Student: The target is cytochrome c from Gammaproteobacteria: MQKTVLSITLLASLFGVVAEANSMPDPYAEPAAAIQARQGVHRLMGASLMDAGAIATGKKPWNGFTMLNRVDSLAGLSIIYNDFFFVPDSFTESKASDDLLERKEEFQSRSKALKNATLGLRLAVRNHDGNSSMKAVVTTIQACNACHQSFMKPATRLILPLPDAPAGH

The starting nanobody is: QVQLVESGGGLVQAGDSLRLSCAASGRTDSTDDLGWFRQAPGKERERVASISSDGDETDYADSVKGRFTISRDNAKRTLYLQMNTLKPEDTAVYYCAAFGPMFKMYWGQGTQVTVSS

Backbone model:
């Protein structure tokens, strides 16, 4: 495989991606783009929380620097997550319950509680505050589940498990 | 079970250097982050520096950047803090700590560092 051919192919792929991104609909204004954006944000929040949980519980090797990266990512994603639910005409065709618009104030309250929980988790991990960090993991999972309980359709509802106490076998 | 024992504290003059050591035993020799914390009289304990289990990642409080260097020798199960250009405000009890799974923190007994002007 020649270096020049690989470079041209890679460059063309990157250029195509950049050009495509420049023409992409605005996810803060366009309904279909908003739906895609919030699904991506939600997936990354889940991945960040699950990886942090695995590290915290010893299912993955401990690394406090990686832990901080995961909780920083979770906090940042939680800050912007709410923005994608209230783009006009973007509330259809999701796992969210049919009454989301009628319960907008409750949804915003749940979203704020999640955001605050993730900010508290980030602070506790940064400060090496072990008791607060574990409590903040629990609070964050509870905030996820409160929203899932209130706003996910029963057939697709996801309830995340809390970290086990030592006796959970 | 984790045991951490600090040594190397003492009384020094402003501008001097001092090297702290922490002997670690138990599971911390290769699996936990290690760090140095300090507590000055009347103040809350604060993080000074931390280092990952493999030694590849370090972090410092702003007040000590460029003056203090954290390192670890996993073969000797020892954590170090090289403190250069010491200031009176560095006066504190310095604690070695391990931070690991379940966010558990293990602390040493502390060693006094006193920097006279």
């Amino acid at each position: 495989m020649q270096k020049t051919v690989l470079s041209i192919t890679l460059l063309a792929s990157l250029f195509g991606v950049v050009a495509e991104a420049n023409s992409m609909p605005d996810p803060y204004a366009e309904p279909a783009a908003a739906i895609q954006a919030r699904q991506g944000v939600h997936r990354l929040m889940g991945a960040s929380l699950m990886d942090a949980g695995a590290i915290a519980t010893g299912k993955k090797p401990w690394n406090g620097f990686t832990m901080l990266n995961r909780v920083d990512s979770l906090a940042g994603l939680s800050i912007i997550y709410n923005d994608f639910f209230f783009v006009p005409d973007s509330f259809t065709e999701s796992k969210a319950s049919d009454d989301l618009l009628e319960r907008k104030e409750e949804f915003q309250s749940r979203s704020k509680a999640l955001k605050n929980a993730t900010l508290g988790l980030r602070l506790a991990v940064r400060n090496h505050d072990g008791n607060s960090s574990m409590k903040a993991v629990v609070t964050t999972i509870q905030a996820c589940n409160a929203c899932h309980q209130s706003f996910m359709k029963p057939a697709t509802r996801l309830i995340l498990p809390l970290p086990d106490a030592p006796a959970g076998h | 079970q984790v045991q951490l024992v600090e040594s190397g504290g003492g009384l020094v003059q402003a501008g001097d250097s001092l090297r702290l050591s922490c002997a670690a035993s138990g599971r911390t020799d290769s699996t936990d982050d290690l760090g140095w914390f300090r507590q000055a009289p009347g103040k809350e304990r604060e993080r000074v520096a931390s280092i990952s289990s493999d030694g590849d990642e370090t972090d410092y409080a702003d007040s000590v950047k460029g003056r203090f260097t954290i390192s670890r020798d996993n073969a000797k199960r020892t954590l170090y803090l090289q403190m250069n250009t010491l200031k009176p405000e560095d006066t504190a009890v310095y604690y070695c700590a391990a931070f690991g799974p379940m966010f558990k923190m293990y602390w040493g007994q502390g060693t006094q560092v006193t920097v006279s002007s």

Tutor: All structures and binding changes here come from computational prediction, not from laboratory measurement.

Student: Numbering each chain sequentially, binder Phe103 in CDR3 nestles among target Ala56, Trp62, Met67, Val125, Gly130, Ser133, Met134 and Val137. What does Phe103 to Leu do?

Tutor: It is predicted to weaken binding greatly, leaving no reliable pose. Leucine is hydrophobic too, but probably cannot fill this largely nonpolar pocket as the ring does.

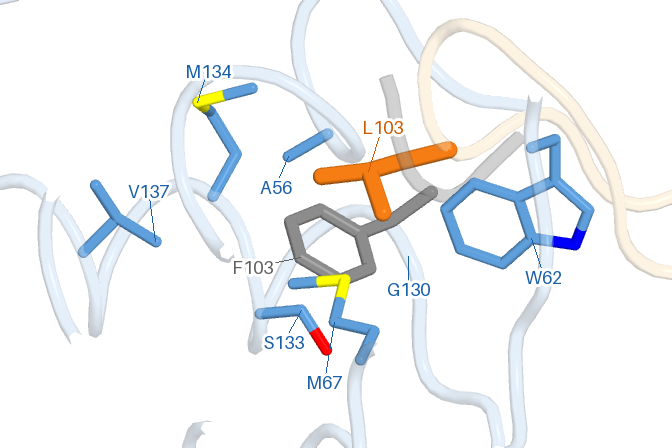
Phe103 to Leu, old side chain gray and new orange, with target residues including Trp62, Met67 and Met134 in blue. Throughout, dashed lines are the polar contacts of just the one model drawn; only those that persist from model to model count as bonds in the text.

Student: What about Glu57 to Arg with Gly100 to Ser? Glu57 in CDR2 hydrogen-bonds to target Asn63 and rests against Phe65; Gly100 in CDR3 grazes target Trp62.

Tutor: The pair comes out behind in the prediction. Arg57 keeps the Phe65 contact but loses the hydrogen bond, Ser100 still grazes Trp62, and binder Ser50 meets target His128. The lost bond may matter, though neither mutation is isolated.

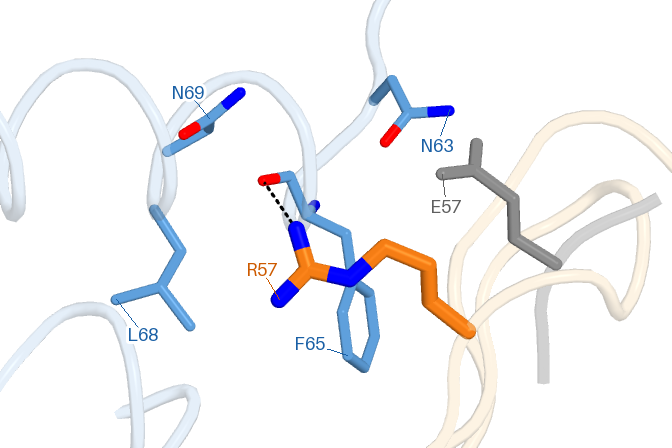
Glu57 to Arg, near target Asn63 and Phe65.

Student: And at the same positions, Glu57 to Leu with Gly100 to Ile?

Tutor: That is far inferior by the score, and the binder cannot be placed confidently. Leucine's side chain cannot hydrogen-bond to target Asn63, and isoleucine may crowd the loop; either could be responsible.

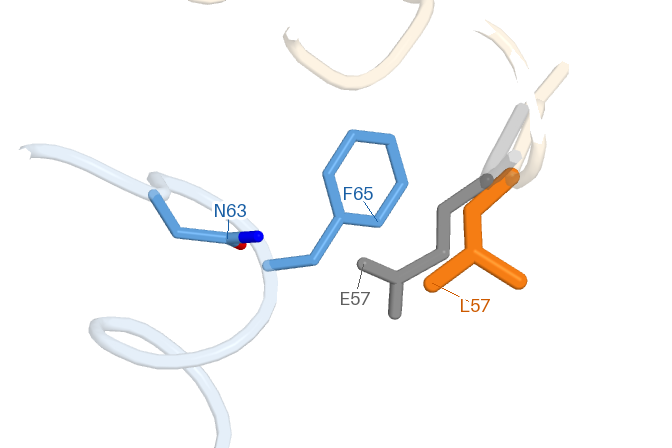
Glu57 to Leu, overlaid on the earlier pose beside target Asn63 and Phe65.

Student: Asp33 in CDR1 hydrogen-bonds to the backbone of target Gly64 and touches Phe65. How does Asp33 to Leu fare?

Tutor: It is computed to be very unfavorable, with no dependable pose. The likely cost is losing the carboxylate that accepts that bond.

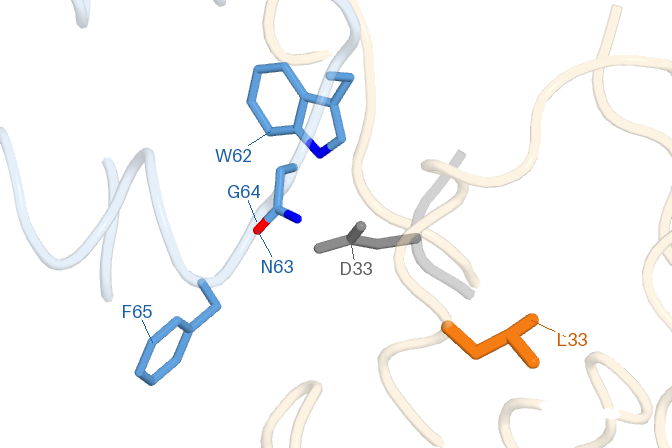
Asp33 to Leu, beside target Gly64 and Phe65.

Student: Suppose Gly100 to Ser, beside target Trp62, accompanies Phe103 to Asn in the pocket?

Tutor: Predicted binding weakens sharply, and the placement is uncertain. A small polar amide should suit that greasy pocket poorly, though the serine may contribute.

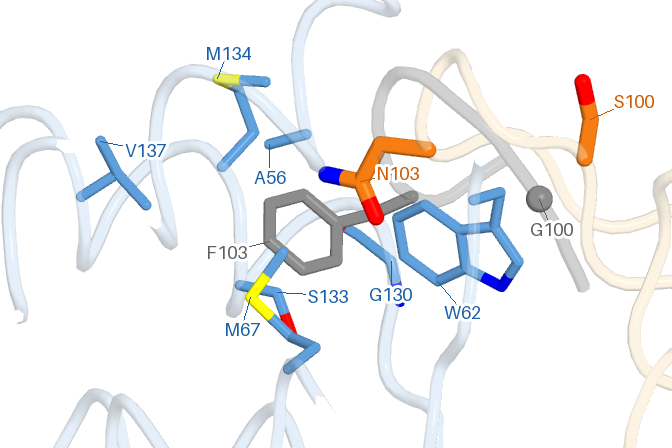
Phe103 to Asn and Gly100 to Ser, overlaid on the earlier pose near target Trp62, Met67 and Met134.

Student: Back at the bond to target Gly64, what about Asp33 to Ala?

Tutor: It comes out far behind in the prediction, without a trustworthy pose. Small and large nonpolar replacements both suffer, suggesting that the missing hydrogen bond matters more than bulk.

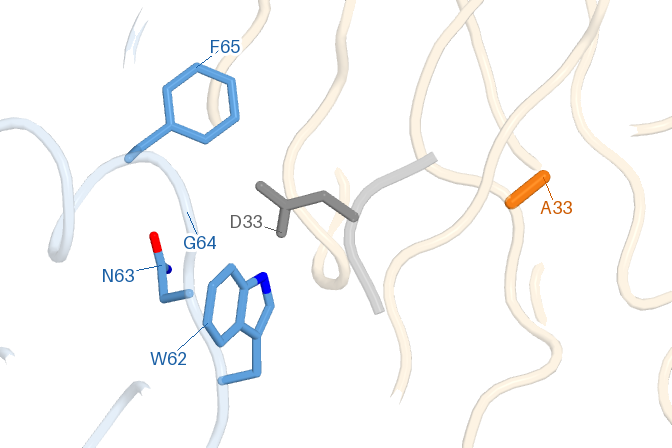
Asp33 to Ala, overlaid on the earlier pose by target Gly64 and Phe65.

Student: Thr31 in CDR1 brushes target Trp62, and Pro101 in CDR3 lies against it. What follows from Thr31 to Ser with Pro101 to Asn?

Tutor: They are predicted to impair binding. Ser31 has no steady contact, while Asn101 still meets Trp62. The pose shifts: binder Arg47 bonds to the backbone of target Arg126, bringing like charges together, and the Glu57 hydrogen bond and packing by binder Phe37 and Asp59 are lost. Proline's rigidity may have held the loop in place.

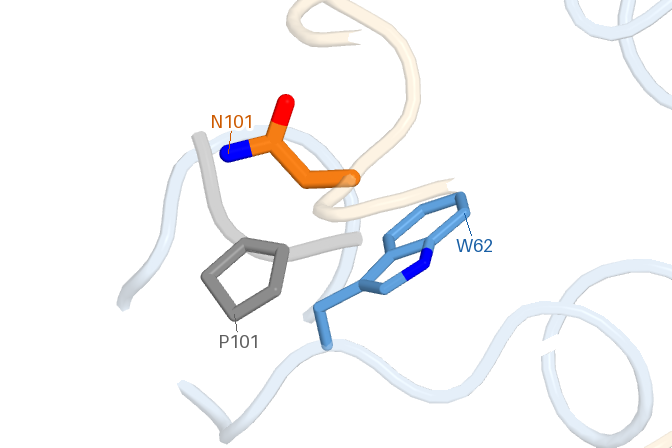
Pro101 to Asn by target Trp62, with the old binder overlaid on the new pose.

Student: Phe99 in CDR3 contacts target Trp62 and His128, and its backbone hydrogen-bonds to Trp62. How about Phe99 to Leu plus the pocket mutation Phe103 to Leu?

Tutor: The result is much inferior by the score and yields no reliable pose. Leu103 does that alone, so this trial says little about position 99.

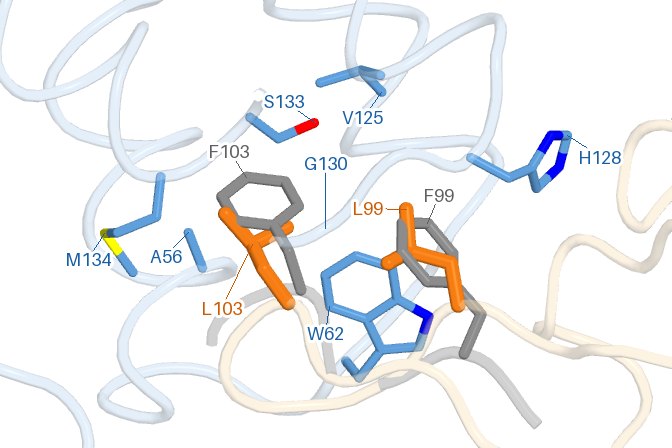
Phe103 to Leu and Phe99 to Leu, near target Trp62, His128 and Met134.

Student: What of Phe99 to Arg with Asp32 to Tyr, at a CDR1 position that skims target Trp62?

Tutor: The prediction is about level, so the starting design remains the incumbent. Tyr32 still only skims Trp62. Arg99 keeps the old contacts and adds hydrogen bonds to target His128 and the Val125 backbone. Binder Asp33 gains a bond to Trp62 but leaves Phe65, and Glu57 loses its bond to Asn63, so gains and losses may cancel.

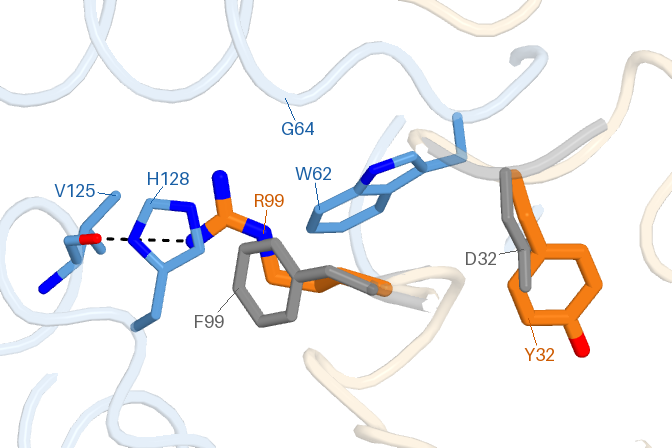
Phe99 to Arg and Asp32 to Tyr, near target Trp62, Val125 and His128.

Student: And Phe99 to Arg with Thr28 to Ala, where CDR1 has no steady target contact?

Tutor: That combination is computed to be strongly unfavorable, with no convincing pose. The contacts do not explain why the two Arg99 variants differ so much.

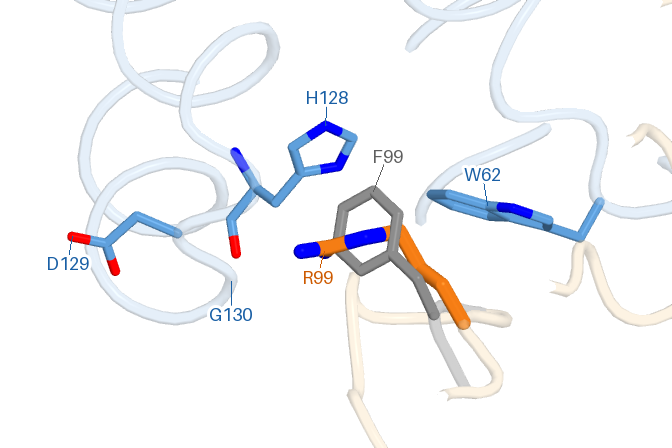
Phe99 to Arg, near target Trp62 and His128.

Student: Ser53 in CDR2 lightly touches target Trp62. What does Ser53 to Gly do?

Tutor: It comes out ahead in the prediction and becomes the incumbent. Gly53 makes no steady target contact, so the benefit may be indirect, perhaps an easier loop conformation.

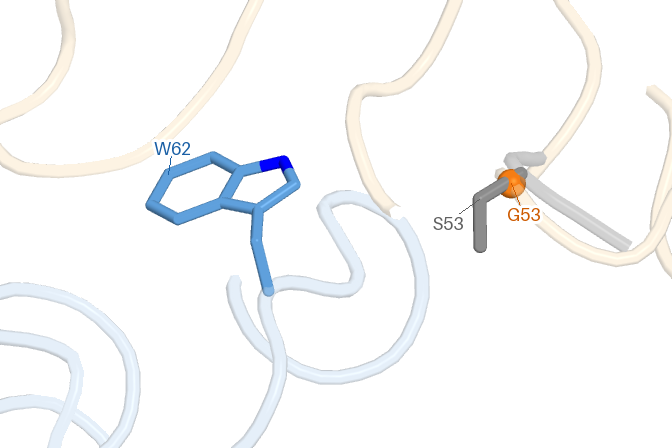
Ser53 to Gly, near target Trp62.

Student: Also in CDR2, Ser50 grazes target Phe65, and Asp56 has no lasting contact. What about Ser50 to Gly with Asp56 to Ser?

Tutor: Together they are predicted to strengthen binding, and both join Gly53 in the incumbent. Their own contacts are unchanged, but framework Arg47 now leans on target His128. Trimming position 50 might make room for that, though neither mutation can be credited alone.

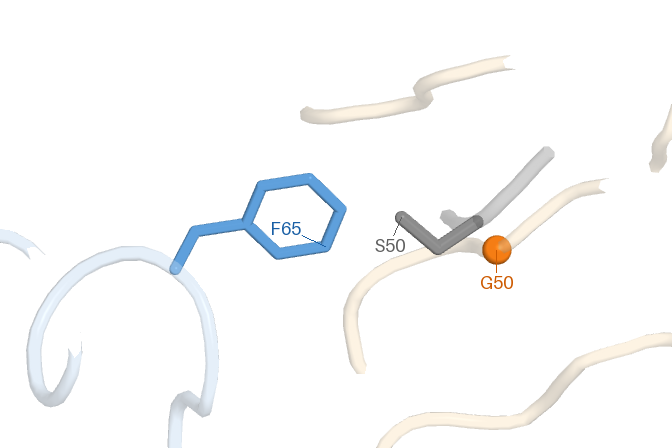
Ser50 to Gly, near target Phe65.

Student: Arg27 in CDR1 has no steady contact either. How does Arg27 to Lys fare with Gly100 to Ser, at the edge of target Trp62?

Tutor: Far behind the incumbent in the prediction. Neither position changes its contacts, but binder Phe99 loses its backbone bond to Trp62, Pro101 moves from Trp62 to target Gly58, and Glu57 loses its hydrogen bond, although Asp33 gains some packing. Every variant replacing Gly100 has fallen behind, hinting that the loop needs glycine, but each carries another mutation.

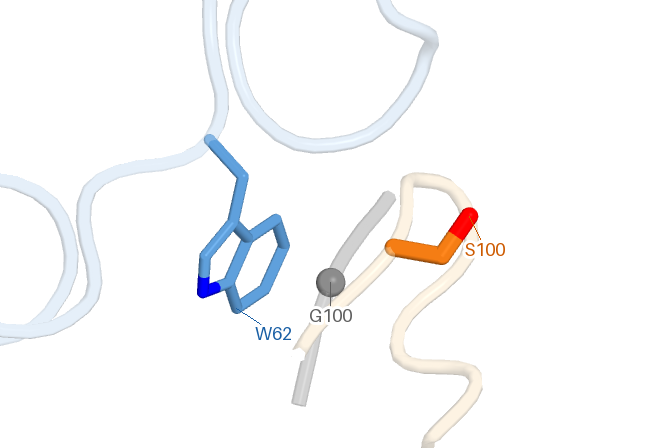
Gly100 to Ser, beside target Trp62.

Student: What about Asp33 to Gly, at the bond to target Gly64, with Ile51 to Thr, where CDR2 brushes target Phe65?

Tutor: They are predicted to impair binding severely. Gly33 loses steady contact, Thr51 grazes target His128, and the pose shifts. Binder Arg27 bonds to the target backbone at Gly58, Lys59 and Trp62, while binder Phe37, Arg47 and Ser52 lose their packing. This fits Asp33 acting as an anchor, though Thr51 may share the blame.

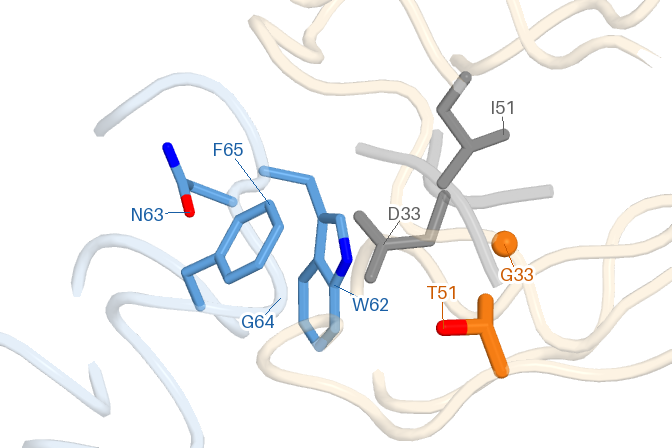
Asp33 to Gly and Ile51 to Thr, near target Trp62, Gly64 and Phe65.

Student: And Asp29 to Ser, at a CDR1 position without a steady target contact?

Tutor: Predicted binding is essentially unchanged, and the incumbent stays. Ser29 does not engage the target either, which probably explains the indifference.

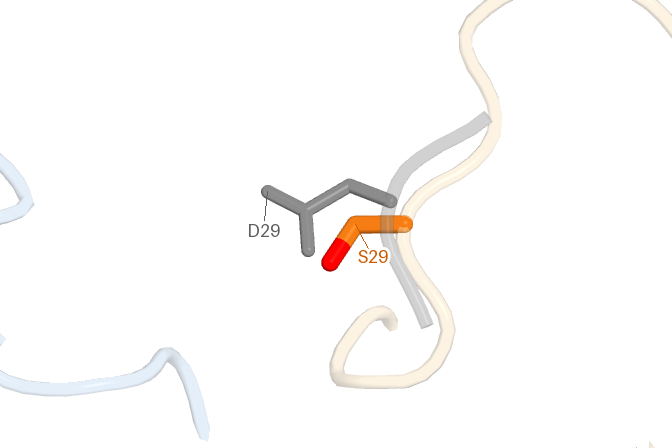
Asp29 to Ser, with no target residue close enough to draw.

Student: Met102 in CDR3 touches target Thr57 and Met134 and bonds backbone to backbone with Ala56. What happens with Met102 to Gly plus Phe99 to Gln, replacing the ring against target Trp62 and His128?

Tutor: The pair is superior by the score and becomes the incumbent. Both backbone bonds survive, and Gln99 still lies against Trp62, although these positions no longer pack against His128, Thr57 or Met134. Backbone placement may matter more here than large side chains, but the contacts do not explain the gain or show which mutation supplies it.

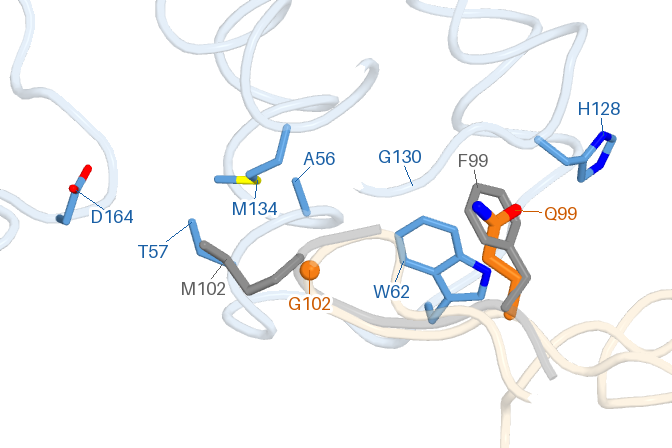
Met102 to Gly and Phe99 to Gln, near target Ala56, Trp62, His128 and Met134.

Student: Which design is best overall?

Tutor: The one carrying Ser50 to Gly, Ser53 to Gly, Asp56 to Ser, Phe99 to Gln and Met102 to Gly. It comes out far ahead of the start in the prediction, with a confidently modelled interface.

Its sequence is: QVQLVESGGGLVQAGDSLRLSCAASGRTDSTDDLGWFRQAPGKERERVAGISGDGSETDYADSVKGRFTISRDNAKRTLYLQMNTLKPEDTAVYYCAAQGPGFKMYWGQGTQVTVSS

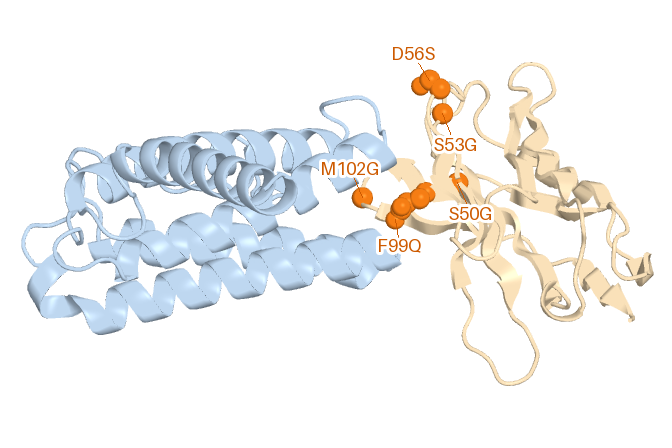
The final complex, target pale blue and binder pale orange, with side chains that differ from the start as orange spheres.

Student: So what does this target want from a binder?

Tutor: The predictions favor a large aromatic residue, Phe103, in the pocket lined by target Trp62, Met67, Val125, Met134 and Val137, and a short hydrogen-bond acceptor, Asp33, at the backbone of target Gly64. Around these anchors, binder Ser52, Glu57 and Asp59 meet target Phe65, with Glu57 bonding to Asn63. Binder Phe37, Arg47 and Met105 surround target His128, with Arg47 also bonding to it.

In CDR3, they favor keeping Gly100 and Pro101, along with the backbone bonds from positions 99 and 102, where glutamine and glycine serve well together; that evidence comes from paired mutations. Small residues at 50, 53 and 56 are also favored. They argue against shrinking Phe103, removing the Asp33 carboxylate or adding a side chain at 100, and against assuming that more contacts mean stronger predicted binding.